# Reshaping a Minibinder Against a Cupin Domain

The surface covered by this binder pairs an exposed stretch of β-strand, rich in tyrosine, with a nonpolar patch and a rim of charged and polar loop residues. It belongs to a cupin domain-containing protein from Actinomycetes. Cupins are a large family named for their barrel-shaped fold.

Target sequence: MSDLEPDLESATIITPGLNDLIEANPIKADAYYAKRVFVGSKGRVTHIAFDADIELKEHATPSPIMVQVPSGCIDFLVRGTPHRLGAGGILYLPADVPHAVHSVEPSHVIVTFLPLEI

Starting binder, a 63-residue minibinder: QQQQEEAIYIRVKINGKVFDFVALVETKKERKLLKDAFSALFYDLLEQGVDEVYFQIRVKKKR

The predicted pose of the binder on its target:
Amino acid sequence: MSDLEPDLESATIITPGLNDLIEANPIKADAYYAKRVFVGSKGRVTHIAFDADIELKEHATPSPIMVQVPSGCIDFLVRGTPHRLGAGGILYLPADVPHAVHSVEPSHVIVTFLPLEI
Amino acid sequence: QQQQEEAIYIRVKINGKVFDFVALVETKKERKLLKDAFSALFYDLLEQGVDEVYFQIRVKKKR
């Protein structure tokens, strides 16, 4: 077996399930905590644990993002419209679209940063 | 006359390294500005691709 490089592309488990996700990054009081859980050539995945009532001011991300909420509830304010994501919610946001974030309750959120055409 | 001075206790962790701060603020506007500055930093660090970033921001009235 060669030790110089991997043999073949293979599947990568980012998280086996919700309980594992929660254990890896538990909710902390009055805090928000992001961990980068996957880096690939075509994107990256960040897990964010929010306590309730965290507010993040409006900003824009230079990458398109896919936002998934395995647990909890968050609001995304985009162009004056709140978009509420409960457990199981999924939202796609194009690059450079301003948004503000509010955690309605303690929440686990998965943000996938997608490739952008240069 | 009653003036409120608040201590904002901030813990930041970036790639396992911990930074603890205390900021004294006198107005709700100052408190909001500080929280907004930290949210901006949080996003900037996420975009830079750090392994982990943690913000804890707690408000207590100073004695």

Every structure and ranking described here was computed from modeled complexes of target and binder; none was measured.

In the starting model, binder strand 3 lay beside target residues Asp30 to Arg36, with backbone hydrogen bonds linking the two chains. Binder helix 1 covered the rest. Its Phe42 sat among target Tyr32, Ala34, Ile48 and Leu56, while its Glu47 reached the loop at His59 and Pro62. This starting design was the first reference. Each mutant below was compared with the reference of its moment, and replaced it only when it ranked higher.

## F42V, Y43N, L46D and D51Q

Three changes fell on helix 1 and one on strand 3. Phe42 filled the nonpolar patch, Tyr43 touched target Leu56 and His59, Leu46 made a backbone hydrogen bond to Arg44, and Asp51 formed a salt bridge with Arg36. The mutant ranked far lower in silico, so the reference stood. Val42 no longer reached Ile48 or Leu56, Asn43 kept only His59, Asp46 gained a salt bridge with Arg44, and Gln51 lost the one with Arg36. The smaller side chain at position 42 probably left the nonpolar patch poorly filled, though four changes came together.

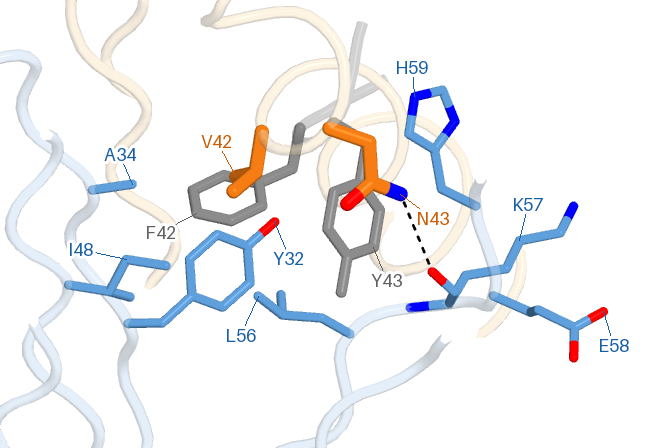
Binder changes F42V and Y43N near target Tyr32, Ala34, Ile48, Leu56 and His59, with the old side chains in gray, the new ones in orange and the target's residues in blue. Only one of the repeated predictions is pictured each time, with dashes for its possible hydrogen bonds; the discussion ignores those that don't recur across predictions.

## E47D and Q56R

Glu47, on helix 1, hydrogen-bonded to target His59 and lay against Pro62. Gln56, on strand 3, used its side chain to hydrogen-bond to the backbone of Ala29 and also touched Asp30 and Ala31. This mutant underperformed the reference in silico, and neither change was kept. Asp47 held on to His59 and Pro62 and added Thr61; Arg56 kept the Ala29 bond but lost its contact with Asp30. The contacts offer no clear reason for the lower rank.

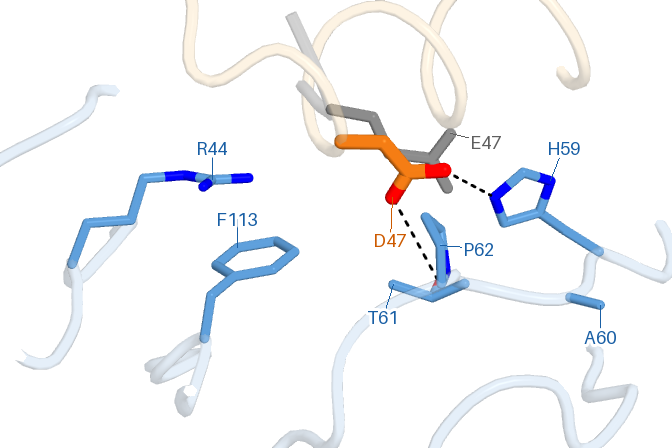
Binder change E47D beside target Arg44, His59, Thr61 and Pro62.

## L46V and Y54F

Leu46 met the target mainly through its backbone bond to Arg44. Tyr54, on strand 3, rested against target Lys28, Ala31 and Tyr33. The mutant outperformed the reference in silico and became the new reference, carrying both changes. Val46 kept the backbone bond and now touched Phe113, while Phe54 kept all three of tyrosine's neighbors without its hydroxyl. Nearby, Glu47 gained a hydrogen bond to Thr61. The added nonpolar contact with Phe113 may have helped, but the two changes were not separated.

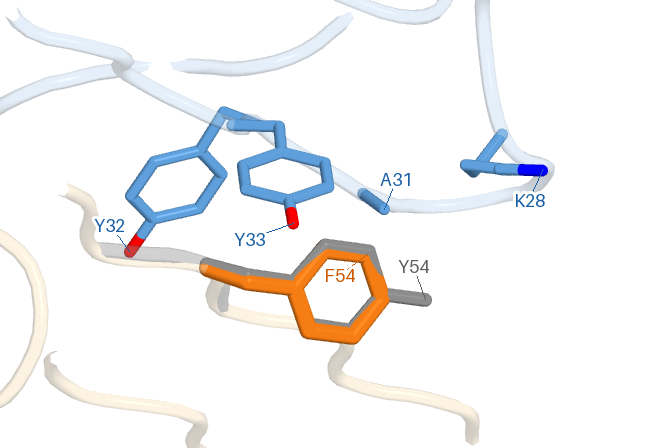
Binder change Y54F near target Lys28, Ala31 and Tyr33.

## K13L, V46Q, E47I and E52D

Lys13, on strand 1, hydrogen-bonded to target Tyr33, as did Glu52 on strand 3. Val46 touched Phe113, and Glu47 hydrogen-bonded to His59 and Thr61. In silico, the mutant fell far below the reference, which was retained. The model gave no dependable placement for the new side chains, so their contacts cannot be read. One plausible factor is that isoleucine at position 47 cannot form the hydrogen bonds glutamate had made.

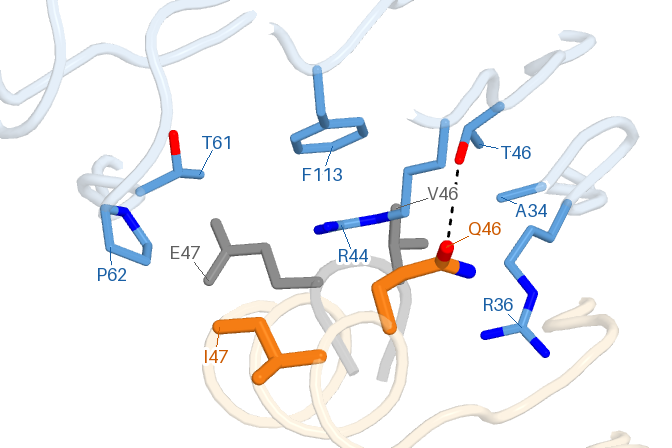
Binder changes V46Q and E47I near target Arg44, Thr61, Pro62 and Phe113.

## V53M and F55K

Both residues sat in strand 3 and were tied to the target through their backbones, Val53 to Ala34 and Phe55 to Tyr32. The side chain of Phe55 also lay against Tyr32. The mutant ranked far lower in silico, and the reference did not change. Again the predicted arrangement was too uncertain to interpret contact by contact. Lysine's charge may have been a poor replacement for a nonpolar side chain beside Tyr32.

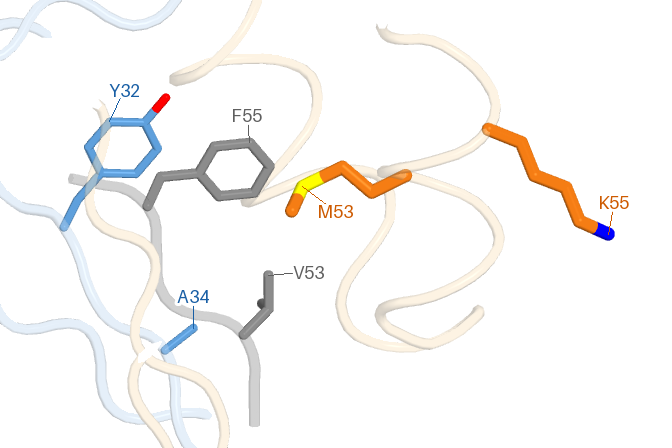
Binder changes V53M and F55K laid onto the earlier design's pose, near target Tyr32 and Ala34.

## F38Y and D44Q

These helix 1 residues stood at the margin of the interface, Phe38 just within reach of target Tyr32 and Asp44 just within reach of His59. The mutant ranked lower in silico, leaving the reference as it was. Tyr38 and Gln44 had the same marginal contacts as before, so the contacts do not explain the result.

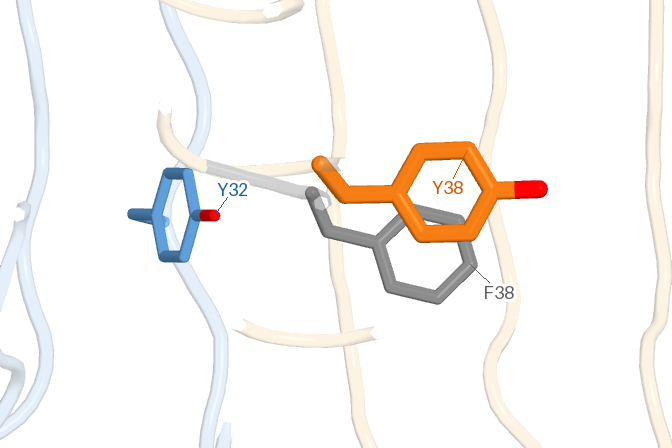
Binder change F38Y near target Tyr32.

## S39V and Y43M

Ser39, on helix 1, touched target Leu56 and hydrogen-bonded through its side chain to the backbone of Lys57. Tyr43 lay against Leu56 and His59. This mutant underperformed in silico by a large margin, and the reference was kept. Val39 reached Tyr32 and Leu56, and Met43 kept both of tyrosine's neighbors, but Val46 lost Phe113. Valine has no side-chain group to replace serine's hydrogen bond, which may account for part of the drop.

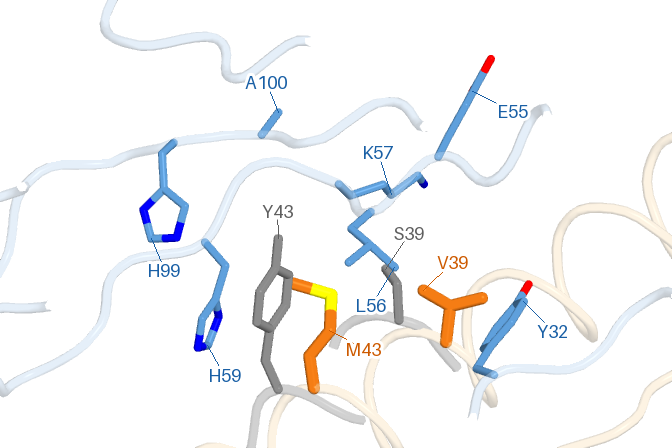
Binder changes S39V and Y43M near target Tyr32, Leu56, Lys57 and His59.

## D36Y and S39W

Asp36 lay against target Lys57 near the start of the helical contact surface. Ser39 still had its Leu56 contact and its bond to the Lys57 backbone. The mutant ranked far below the reference in silico, so neither change was carried forward. Tyr36 stayed against Lys57, and Trp39 spread over Tyr32, Glu55, Leu56 and Lys57. More contact did not mean a better rank here; tryptophan's bulk may simply have been too much for the place serine occupied.

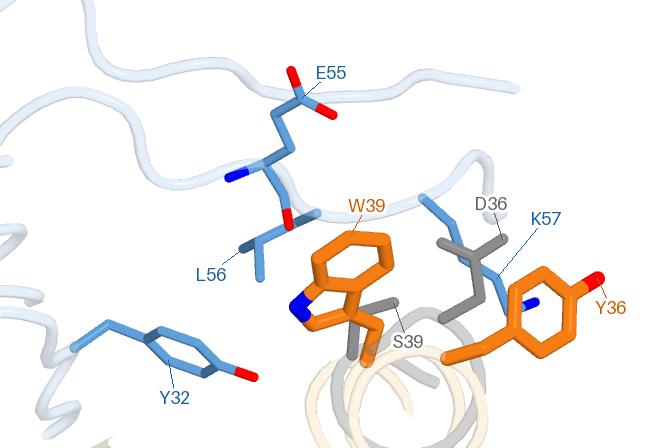
Binder changes D36Y and S39W near target Tyr32, Glu55, Leu56 and Lys57.

## F54W and R58Y

Phe54 touched target Lys28, Ala31 and Tyr33, and Arg58, farther along strand 3, lay against Asp30. In silico, the mutant ranked lower than the reference, which remained in place. Trp54 lost Ala31, and Tyr58 had no lasting contact with the target. Losing a positive side chain beside the negative Asp30 is a possible reason, though the larger ring at position 54 could also have contributed.

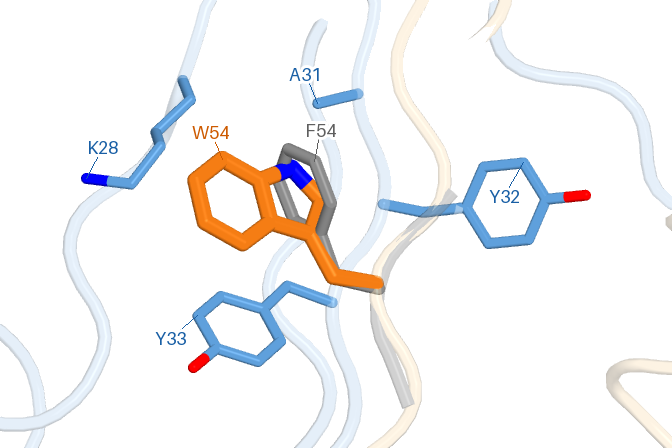
Binder change F54W near target Lys28, Ala31 and Tyr33.

## S39F and F54R

Ser39 supplied the hydrogen bond to the Lys57 backbone, and Phe54 the aromatic contact with Lys28, Ala31 and Tyr33. The mutant ranked far lower in silico, and the reference held. No reliable placement emerged for either new side chain. Arginine would bring a positive charge close to Lys28, a likely source of repulsion.

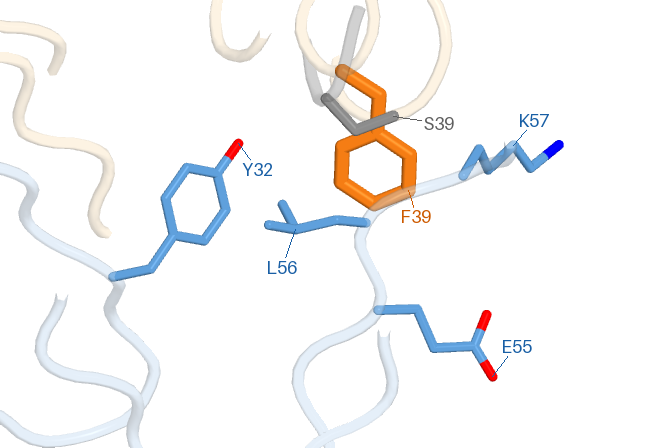
Binder change S39F near target Tyr32, Glu55, Leu56 and Lys57.

## E47N and E52I

Glu47 hydrogen-bonded to target His59 and Thr61 from the helix; Glu52 hydrogen-bonded to Tyr33 and touched Lys35 from strand 3. The mutant underperformed the reference by a wide margin in silico, and both glutamates stayed. Its pose was too uncertain for new contacts to be assigned. Both changes removed a negative charge, and isoleucine cannot restore the bond to Tyr33, so lost polar interactions are a reasonable suspicion.

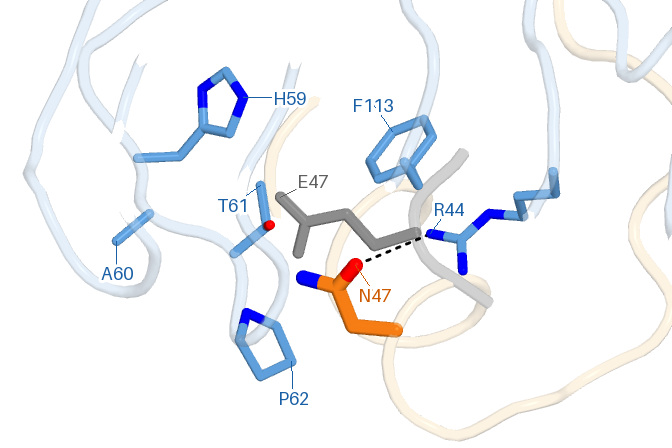
Binder change E47N near target Arg44, His59, Thr61 and Phe113.

## F42Y and Y43Q

Phe42 still filled the patch formed by target Tyr32, Ala34, Ile48 and Leu56, with Tyr43 alongside at Leu56 and His59. The mutant ranked far lower in silico, and the reference was unchanged. Tyr42 lost Ile48, Gln43 lost Leu56, and Glu47 lost its hydrogen bond to Thr61. Tyrosine's added hydroxyl probably suited this nonpolar patch less well than phenylalanine's plain ring.

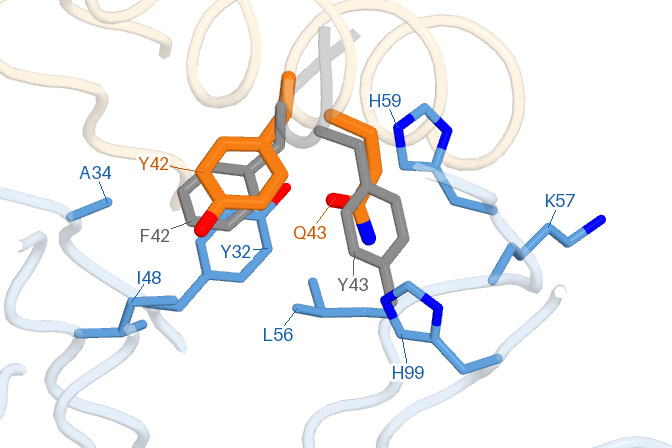
Binder changes F42Y and Y43Q near target Tyr32, Ala34, Ile48, Leu56 and His59.

## E47D and I57H

Here E47D returned with a different partner. Glu47 bonded to target His59 and Thr61, while Ile57, on strand 3, met Asp30 only through a backbone hydrogen bond. The mutant ranked higher in silico and became the reference, so Asp47 and His57 were carried forward. Asp47 kept the hydrogen bonds and exchanged Phe113 for Pro62. His57 added a hydrogen bond and side-chain contact with Asp30. A polar histidine probably suited that acidic neighbor better than isoleucine, although its effect was not isolated.

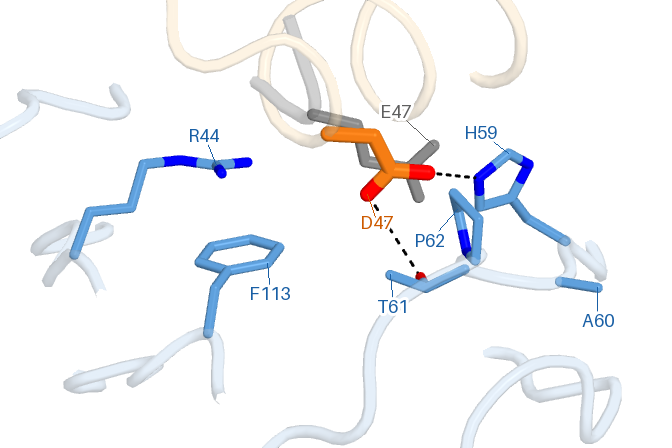
Binder change E47D near target Arg44, His59, Thr61, Pro62 and Phe113.

## F42V, V53L, F54V and Q56W

Phe42 anchored the helix in the nonpolar patch. On strand 3, Val53 paired with the Ala34 backbone, Phe54 covered Lys28, Ala31 and Tyr33, and Gln56 bonded to the Ala29 backbone. The mutant ranked far lower in silico, and none of the four changes was kept. Val42 retained only Tyr32, and Val54 only Tyr33; Trp56 lost the Ala29 bond, and His57 lost its side-chain contacts with Asp30. Replacing two phenylalanines with smaller valines probably cost much of the nonpolar contact.

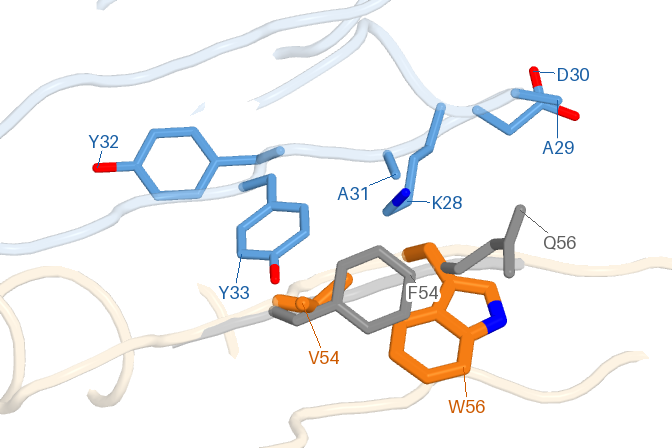
Binder changes F54V and Q56W near target Lys28, Ala29, Asp30, Ala31 and Tyr33.

## Y43S, Q48M, D51E and F55V

Tyr43 touched target Leu56 and His59 and hydrogen-bonded to the Lys57 backbone. Gln48, at the end of the helix, was only marginally near Arg44. Asp51 formed a salt bridge with Arg36, and Phe55 lay against Tyr32. The mutant outperformed the reference in silico, and all four changes entered the new reference. Ser43 kept only His59, Met48 remained marginal, Glu51 kept its backbone pairing but not the salt bridge, and Val55 kept both Tyr32 interactions. With contacts lost overall, the contacts do not explain the gain.

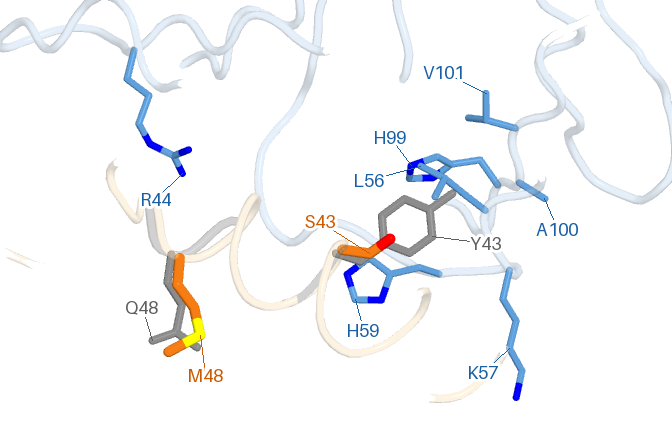
Binder changes Y43S and Q48M near target Arg44, Leu56, Lys57 and His59.

## Q4L and Q56K

Gln4, in a loop, had no lasting contact with the target, whereas Gln56 bonded to the Ala29 backbone and touched Ala31. In silico, the mutant ranked far below the reference, which was kept. Leu4 remained out of contact and Lys56 preserved glutamine's interactions, yet Phe42 lost Tyr32, Ala34 and Ile48. That loss of nonpolar contact may underlie the drop, but why it followed these changes is unclear.

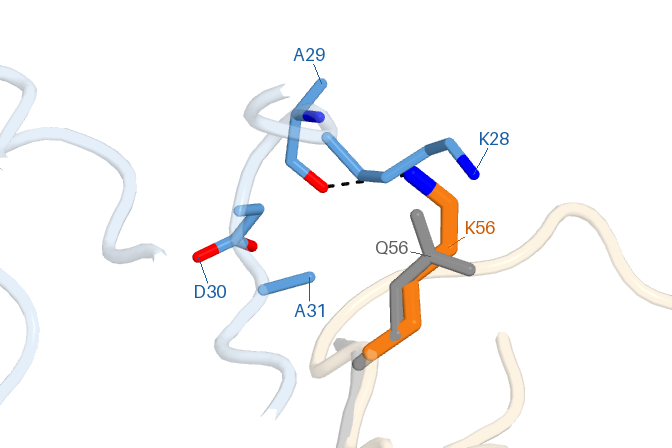
Binder change Q56K near target Lys28, Ala29, Asp30 and Ala31.

## V18Y, A23V, D44K and E51D

Val18 and Ala23, on strand 2, and Asp44, on the helix, had no lasting target contact. Glu51 paired with Arg36 through its backbone. The mutant ranked about level with the reference in silico, so the reference was retained. Asp51 regained the salt bridge with Arg36, and Asp36 regained one with Lys57, but Asp47 lost its hydrogen bond to His59. These gains and losses may have roughly offset one another.

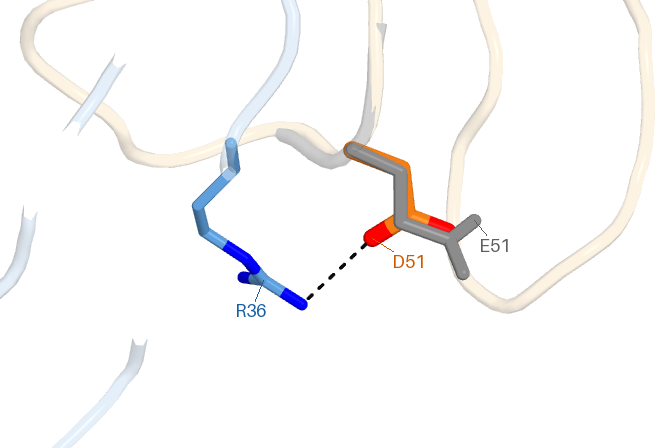
Binder change E51D near target Arg36.

## The Final Design

The best design overall was the reference established by Y43S, Q48M, D51E and F55V. It also carried L46V, Y54F, E47D and I57H, and it ranked far higher in silico than the starting binder.

Final binder: QQQQEEAIYIRVKINGKVFDFVALVETKKERKLLKDAFSALFSDLVDMGVEEVFVQHRVKKKR

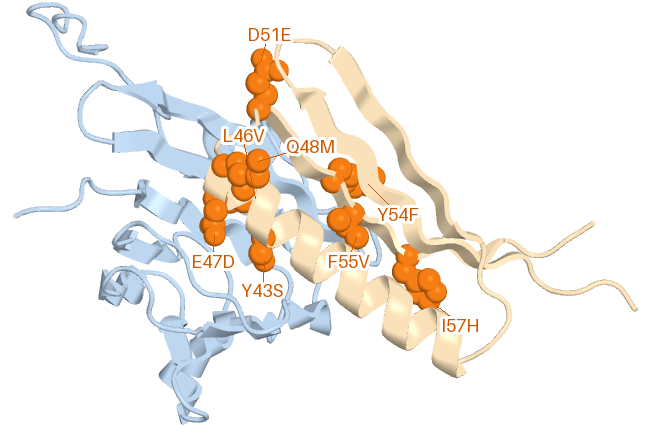
The whole final complex, with the target in pale blue, the binder in pale orange and the side chains that differ from the start shown as orange spheres.

## What This Target Wants From a Binder

The predictions favor a strand that pairs with target residues Asp30 to Arg36 and a helix that fills the neighboring nonpolar patch. At position 42, they favor phenylalanine: both valine and tyrosine appeared only in mutants that ranked far lower. Position 39 seems to need a small side chain that can hydrogen-bond, as serine does, since valine, tryptophan and phenylalanine all accompanied large drops.

At position 47, a short acidic side chain facing His59 and Thr61 looks suitable. Aspartate appeared in one lower-ranked mutant and one higher-ranked one, while isoleucine and asparagine appeared only in large losses. Position 46 appears to favor valine near Phe113 over the polar replacements tried.

On the strand, the predictions favor phenylalanine at 54, glutamate at 52, valine at 53 and glutamine at 56. Histidine at 57 is a promising match for Asp30. Valine is acceptable at 55, where lysine coincided with a large loss, and either acid seems workable at 51.

The main things to avoid are shrinking or adding polarity to Phe42, bulk at Ser39, and positive charge at position 54. Nearly all these changes were tested in combination, so these are leads for single-change tests, and real binding remains unknown.